The binder covers a surface of strands, loops and a little helix on a pentapeptide repeat-containing protein from Corynebacterium mastitidis, where acidic side chains lie among nonpolar ones. The binder is an antibody Fv. All structures and binding effects described here are computed predictions, not measurements.

Target: MPLNFCGKNVSILESYSGEDFSHQNLDMLSAYGLTIENVSFKGSSLRHAGFTLSTLINVDFTDADLRDAWLDDTELDGCIFTNADLRGAKLEMSNITPEQLRSARTDETTRLHC

Starting design: VH: QVQLVQSGAEVKKPGSSVKVSCKASGGSISSSKVSWVRQAPGQGLEWMGWIHSKYGMINYAQKFQGRVIITADESSNTAYMELNSLKSEDTAVYYCAKELKWRVITDDGFTLKYDVIWGQGTMVTVSS VL: DIVLTQTPLSLPVSLGDQASISCRSSQSYRYSNGSSYIHWYLQKPGQSPKLLIYKVSNRASGVPDRFSGSGSGTDFTLKISRVEAEDLGVYFCSQDLPHRTTTFGAGTKLELK

Folding the sequences together gives this model.
Amino acid sequence: MPLNFCGKNVSILESYSGEDFSHQNLDMLSAYGLTIENVSFKGSSLRHAGFTLSTLINVDFTDADLRDAWLDDTELDGCIFTNADLRGAKLEMSNITPEQLRSARTDETTRLHC
Amino acid sequence: QVQLVQSGAEVKKPGSSVKVSCKASGGSISSSKVSWVRQAPGQGLEWMGWIHSKYGMINYAQKFQGRVIITADESSNTAYMELNSLKSEDTAVYYCAKELKWRVITDDGFTLKYDVIWGQGTMVTVSS
Amino acid sequence: DIVLTQTPLSLPVSLGDQASISCRSSQSYRYSNGSSYIHWYLQKPGQSPKLLIYKVSNRASGVPDRFSGSGSGTDFTLKISRVEAEDLGVYFCSQDLPHRTTTFGAGTKLELK
């Protein structure tokens, strides 16, 4: 199980609001089944990070490196993906919008289906 | 055309256990959350818990924590709910329910659609 | 713990009437983007519940446009513009904490006068 760089052990019942995690190396972050609101990951490295089944509301991923991140089955209402790198990211069953997706870097490895 | 078919009605004595099955067809039991909800005669709906077996995640309602076990078996495409230490108050119809999500193409790109399908219900009667 | 209070508990109607059912949440789960995870189900006599409306105002597949949902904050409403016989039954609102818990209202029985 990867270590959580956010400085806390997290669980499905945990929620976070208003935290600033910008410009951090958070590769392989384990944020499974969390509620996260009004949090910044601006400019952070989040490669292979796990957000599966999380509820992410107004989370700022501007300029974040999300390559190969797990965003499957997420709620992403109000999240900002401007210039985020979503190559290899898993977005199946997420509610990512066309606008959110177009603002990010994607390619044929970005997974939206199945 | 996902369908959920549940096991048949059961009559149980107080203190015993029941295990209700919920078999999916037309889709995978593991593709989304499967919830268990019960309804006592003439009463409303009471959420018991859910499983998302693709991710190995389970959450129970606090009222049932310690008495309920929710599992899934991908090879048989079946979810299960086991309720232990049965009391007369546990007499109810037990339902499984499964989320369905899919994308449809629109003029703007796509939109996400949502539905919840329910099994037919399983009557469990607890009486001495 | 969330409590959903539905009013009325019984709603007698004539066919063709407009019907309105209220669901009030004890706690607002309106996220900062305005989202609410309020759903409406119909349970016809002898049947399993069926989803009508999800996330306040979105009709599920195959649901007629005479059904509409609205609301914000803690107050939500289901409306039926012209009640038909097939609409009779018990209506439940629910509130999700996505990927956590679900709470149901006590139900509103829509029945003929």

Numbering is sequential along each chain. Binder residues are marked VH or VL, and unmarked residues belong to the target. Each mutant is built on and compared with the reference, the best design so far.

What follows from VH R103->H + VL Y31->L? The CDR-H3 arginine hydrogen-bonds to S94 and the L112 backbone, and the CDR-L1 tyrosine rests on E37 and I57.

Prediction: The mutant is a poorer predicted binder. It has no reliable pose, so contacts cannot show which edit is responsible.

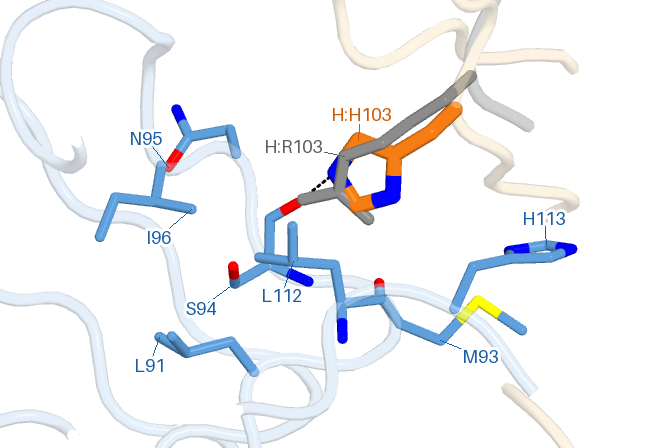
VH R103->H is shown near S94 and L112, with the old side chain gray, the new one orange and target residues blue. Dashes in these pictures mark polar contacts in a single prediction; the text follows the consensus of the predictions, so the two can differ.

What does VH F110->Y do, in CDR-H3, where phenylalanine lies against T97, P98 and L101?

Prediction: It is an equally good predicted binder, and the reference stands. Tyrosine keeps that packing, reaches L112 and hydrogen-bonds to the I96 backbone. The new bond may only repay the cost of taking a hydroxyl out of water.

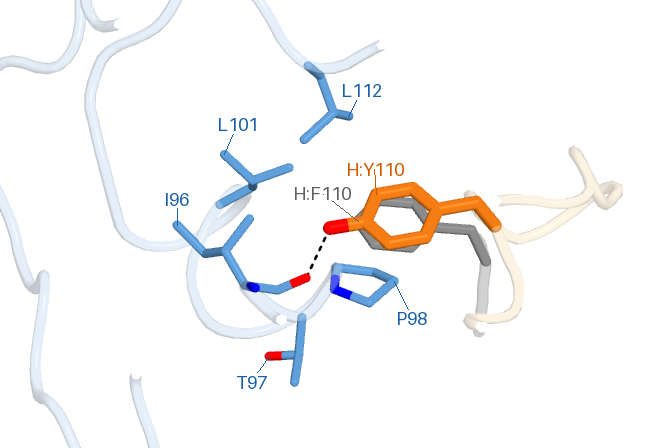
VH F110->Y is shown with I96, T97, P98, L101 and L112.

How does VH H52->F fare, replacing a CDR-H2 histidine that touches L53?

Prediction: This is a better predicted binder and becomes the reference. Phenylalanine packs against both L53 and D73. A larger, nonpolar ring probably suits the leucine better than polar histidine does.

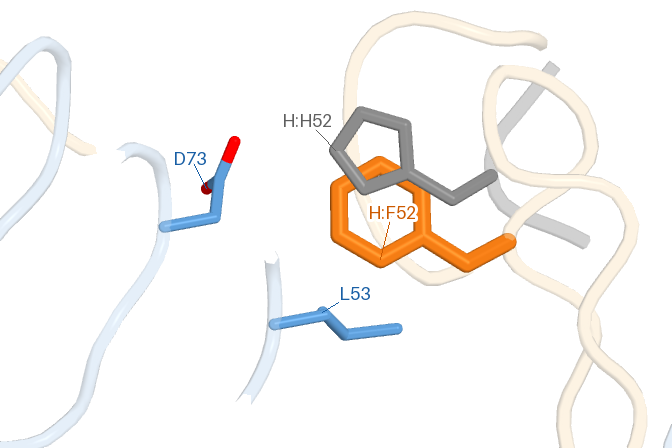
VH H52->F is shown with L53 and D73.

What about VH Y55->L + VH N59->T + VH K101->T? The CDR-H2 tyrosine contacts Y32, T52 and L53 and hydrogen-bonds to D72 and D73. The asparagine has no steady contact, while the CDR-H3 lysine pairs with D73 and touches M93.

Prediction: A far poorer predicted binder results, with no dependable pose. Losing both the hydroxyl and the positive charge that meet D73 is a plausible cause, though the edits are not separated.

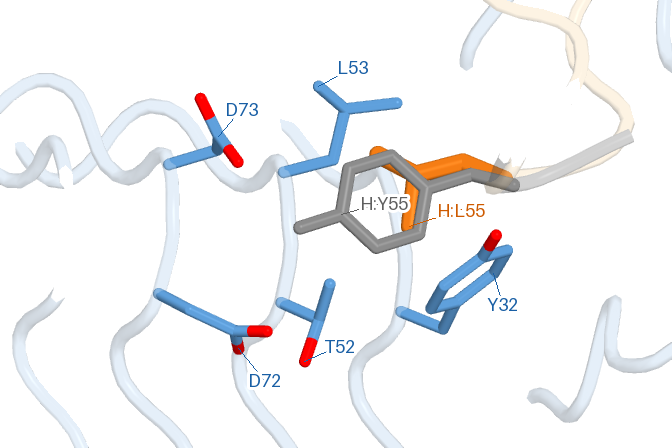
VH Y55->L is laid onto the reference pose near Y32, T52, L53, D72 and D73.

How does VH R103->Y + VL Y31->F + VL S32->L compare? Here the arginine bonds to the backbone of L91, S94 and L112. In CDR-L1, the tyrosine contacts E37, I57 and N58, and the serine hydrogen-bonds to D77.

Prediction: The mutant is a much poorer predicted binder. Yet VH Y103 makes backbone bonds in the same pocket, VL F31 touches I57 and D77, and VL L32 contacts N58 and D77. These contacts do not explain the drop, though the lost charge or serine hydroxyl may matter.

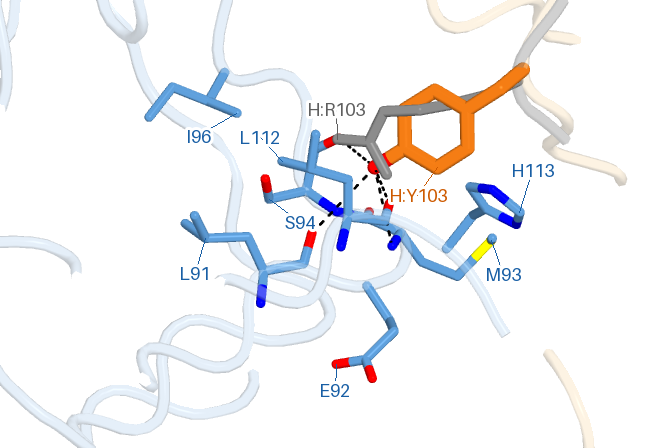
VH R103->Y is shown with L91, M93, S94, L112 and H113.

What happens with VH R103->Q + VL Y29->L + VL Y31->A? Besides the backbone-binding arginine, this replaces VL Y29, which grazes T55 and I57, and VL Y31, which lies on E37 and I57.

Prediction: It is a poorer predicted binder. The pose shifts, neither new VL residue holds a contact, and VH F110 leaves P98 and L101. Glutamine bonds to the L112 and C114 backbone but not to L91 or S94, which may loosen this end of the interface.

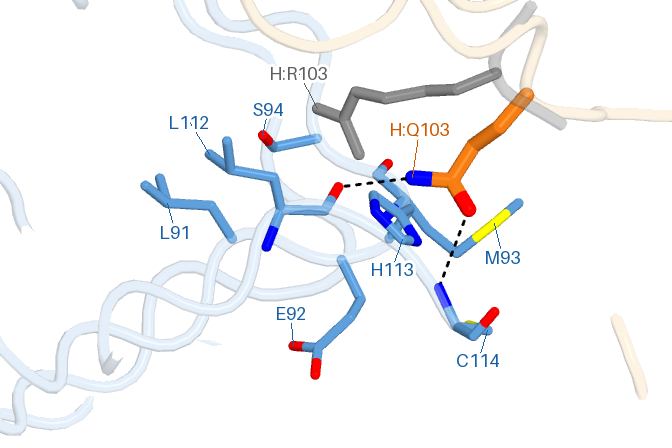
VH R103->Q is shown with L91, S94, L112, H113 and C114.

What does VH F110->Y do now that VH F52 is present? The phenylalanine at VH 110 touches I96, T97, P98, L101 and L112.

Prediction: Again the mutant is a comparable predicted binder, and the edit is not kept. Tyrosine bonds to the I96 backbone and still covers T97, P98 and L101, suggesting that the ring matters more than the hydroxyl.

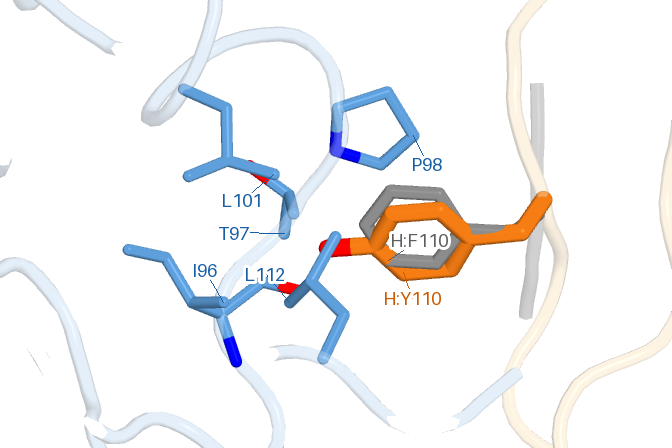
VH F110->Y is shown beside I96, T97, P98, L101 and L112.

What is the effect of VH R103->H alone, given arginine's bonds to the backbone of L91, S94 and L112?

Prediction: This single edit makes a poorer predicted binder. Histidine rests on M93 and H113 without those bonds, and VH K101 loses M93. Arginine's reach and charged, hydrogen-donating tip probably suit backbone carbonyls better.

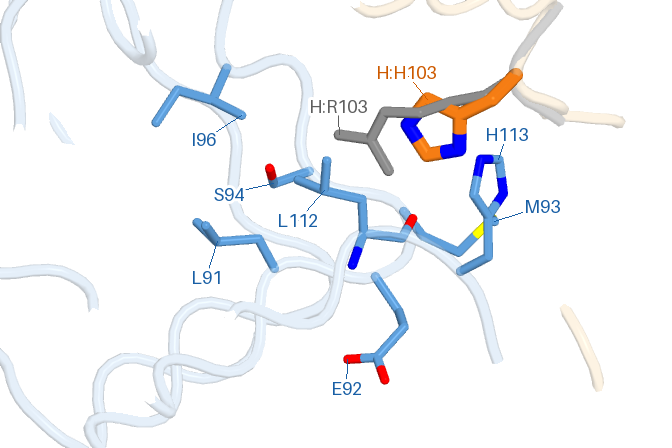
VH R103->H is shown with L91, M93, S94, L112 and H113.

What comes of VL P98->S + VL H99->L in CDR-L3? Proline touches E75 and bonds through its backbone to T55. Histidine contacts L53, E75 and the D73 backbone.

Prediction: The pair yields a poorer predicted binder. Serine only brushes L53 and T55, leucine keeps just L53, and VH F52 loses D73. Proline may have been holding the loop in shape, but neither edit is tested alone.

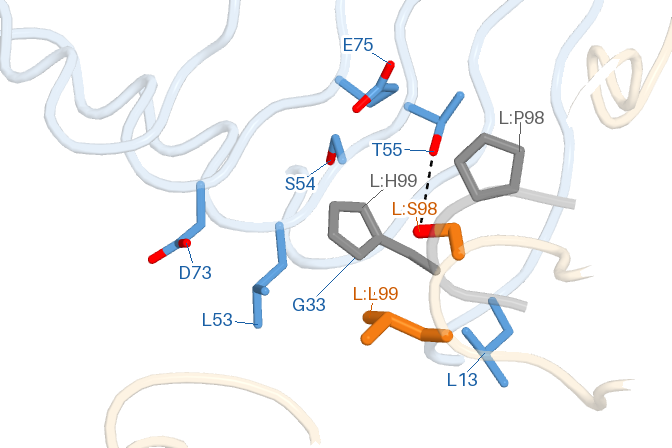
VL P98->S + VL H99->L is shown with L53, T55, D73 and E75.

How about VH Y55->F + VH N59->S + VH K101->Q? The tyrosine bonds to D72 and D73, the asparagine has no lasting contact, and the lysine forms a salt bridge with D73.

Prediction: This is a far poorer predicted binder, and its pose is uncertain. Keeping a ring and a polar side chain is not enough, probably because the aspartates need the hydroxyl, the charge or both.

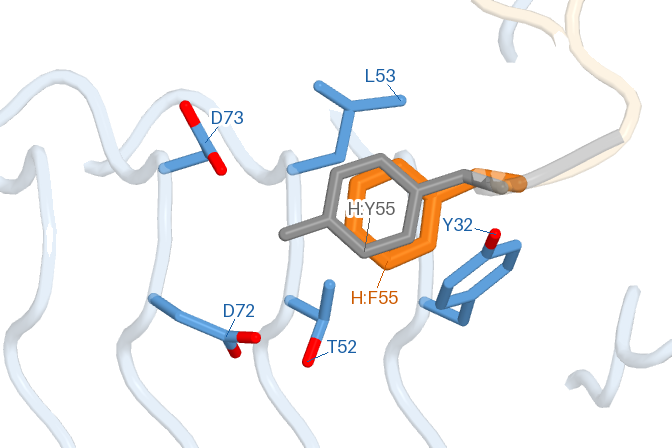
VH Y55->F is laid onto the reference pose near T52, L53, D72 and D73.

Where does VH K101->L + VH R103->V lead? The lysine engages D73 and M93, and the arginine the backbone of L91, S94 and L112.

Prediction: It leads to a much poorer predicted binder that finds no convincing pose. The likely reason is that nonpolar side chains can supply neither the salt bridge nor the hydrogen bonds.

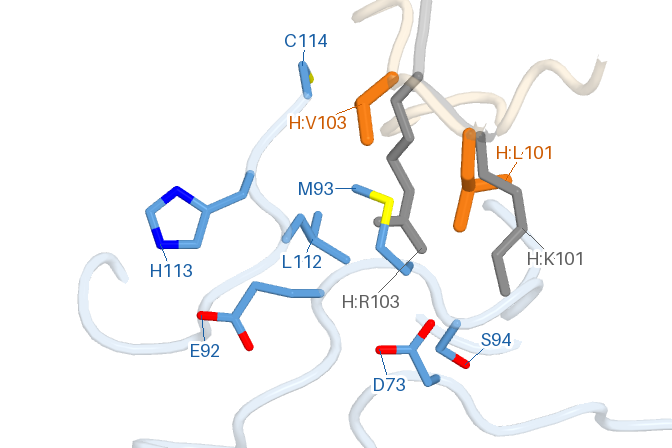
VH K101->L + VH R103->V is laid onto the reference pose near D73, M93, S94 and L112.

What does VH F110->M + VL P98->K do? The ring covers the patch around P98 and L101, while the binder's proline contacts T55 and E75.

Prediction: The mutant is a far poorer predicted binder. The pose moves, methionine only skims P98, lysine touches E75, and VH Y55 loses its bond to D72. Loss of the broad ring, the rigid proline or both could be responsible.

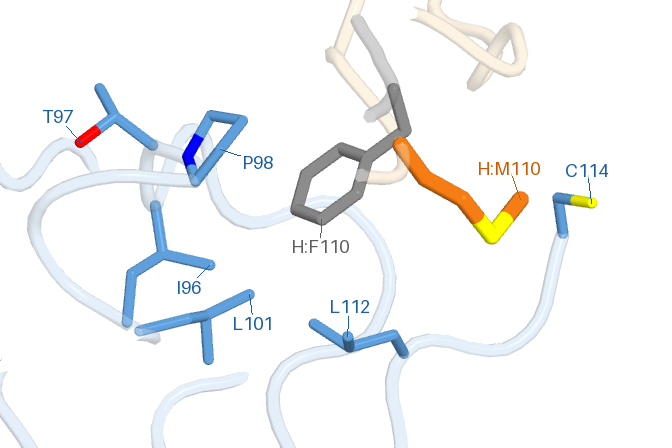
VH F110->M is shown with I96, T97, P98, L101 and L112.

How does VH F52->R fare, where the ring sits against L53 and D73?

Prediction: Arginine makes a poorer predicted binder, although it touches L53 and forms a salt bridge with D73. Nonpolar cover for the leucine seems worth more than another charge at an aspartate already paired with VH K101.

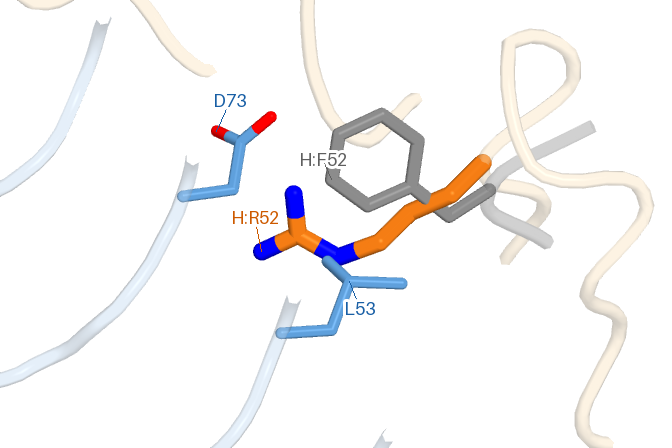
VH F52->R is shown with L53 and D73.

What follows from VH Y114->R + VL N33->S + VL R100->K? The CDR-H3 tyrosine and CDR-L1 asparagine have no steady contacts, and the CDR-L3 arginine touches L13.

Prediction: A better predicted binder emerges, and all three edits enter the reference. VH R114 forms a salt bridge with E75, VL K100 keeps L13 and adds a hydrogen bond to T35, and VL S33 stays free. Both new interactions may help, but no edit can be credited alone.

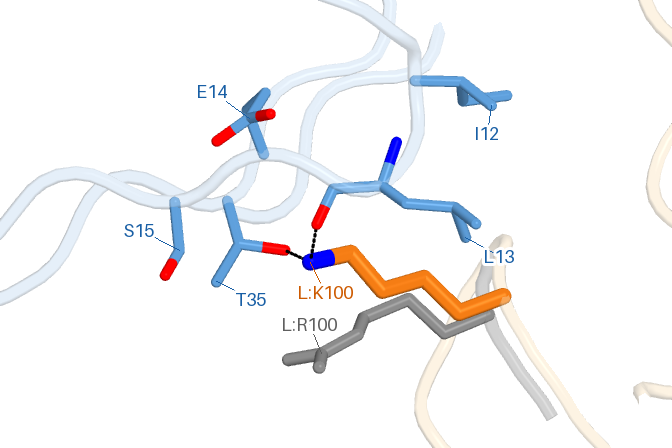
VL R100->K is shown with L13, S15 and T35.

What about VL Y31->L + VL H99->D? The tyrosine now touches only I57, and the histidine contacts L53, E75 and the D73 backbone.

Prediction: This mutant is a better predicted binder and becomes the reference. Leucine packs against E37 and I57, VL Y37 gains T55 and I57, and VL P98 bonds to T35. Aspartate has no steady contact, so the gain may come from the VL loops settling differently. The leucine's earlier pairing with VH R103->H thus said little about leucine itself.

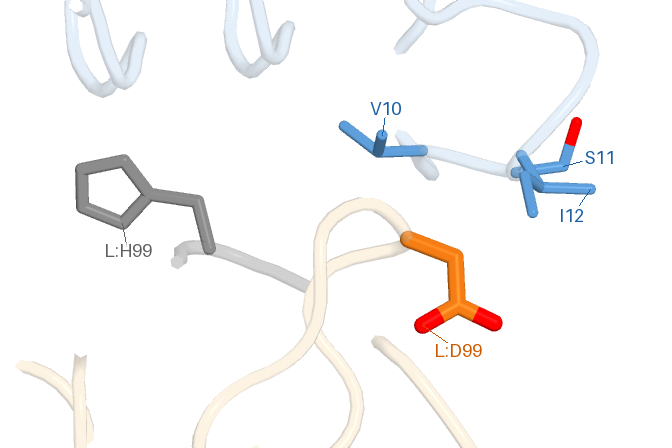
VL H99->D is shown near V10, S11 and I12, with the old binder laid onto the new pose.

What does VL L31->P do to a position that lies against E37 and I57?

Prediction: It gives about as good a predicted binder, and leucine stays. Proline makes no lasting contact, which suggests that this packing contributes little.

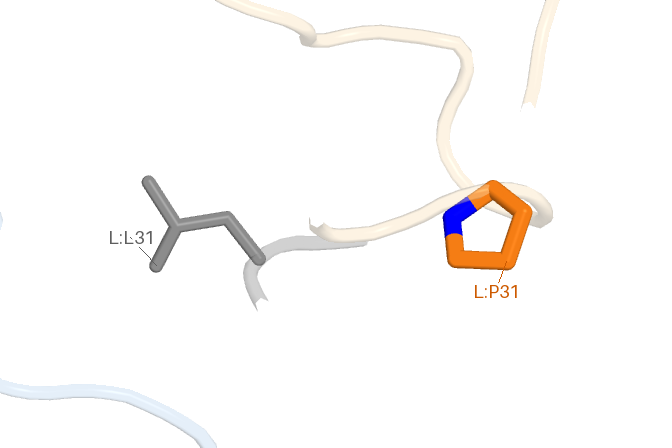
VL L31->P is shown with the old binder laid onto the new pose and no target residue close enough to draw.

How does VH R114->K + VL Y37->H + VL D99->N compare? The arginine pairs with E75, the CDR-L1 tyrosine covers T55, I57 and E75 and bonds to D77, and the aspartate has no steady partner.

Prediction: The result is a poorer predicted binder. Lysine keeps the salt bridge and asparagine grazes L13, but histidine retains only E75. The tyrosine's lost packing and hydrogen bond are a likely, though unisolated, cause.

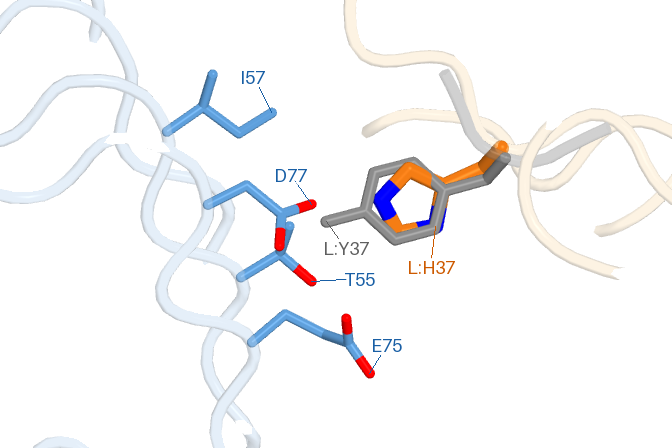
VL Y37->H is shown with T55, I57, E75 and D77.

The best design overall carries VH H52->F + VH Y114->R + VL Y31->L + VL N33->S + VL H99->D + VL R100->K. It is a far better predicted binder than the starting design, with a confidently modelled interface.

Final design: VH: QVQLVQSGAEVKKPGSSVKVSCKASGGSISSSKVSWVRQAPGQGLEWMGWIFSKYGMINYAQKFQGRVIITADESSNTAYMELNSLKSEDTAVYYCAKELKWRVITDDGFTLKRDVIWGQGTMVTVSS VL: DIVLTQTPLSLPVSLGDQASISCRSSQSYRLSSGSSYIHWYLQKPGQSPKLLIYKVSNRASGVPDRFSGSGSGTDFTLKISRVEAEDLGVYFCSQDLPDKTTTFGAGTKLELK

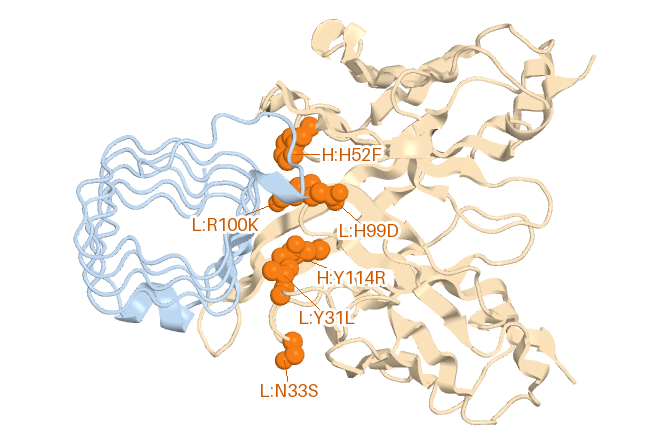
The whole final complex is shown with the target pale blue, the binder pale orange and side chains that differ from the start as orange spheres.

The predictions favor meeting this target's acidic residues with positive charges and hydroxyls: VH Y55 at D72 and D73, VH K101 at D73, VH R114 and VL K55 at E75, and VL Y37 and VL K55 at D77. They favor arginine at VH 103, against the backbone of S94 and L112. They also favor a nonpolar ring at VH 52 over L53, and phenylalanine or tyrosine at VH 110 over T97, P98 and L101. Keeping VL P98 looks prudent, while VL 31 accepts leucine or proline.

The predictions argue against replacing VH R103, putting a charge at VH 52, or removing the polar groups of VH Y55 and VH K101 together. Apart from VH 52, VH 103, VH 110 and VL 31, these preferences rest on combined edits or modelled contacts, and are less certain.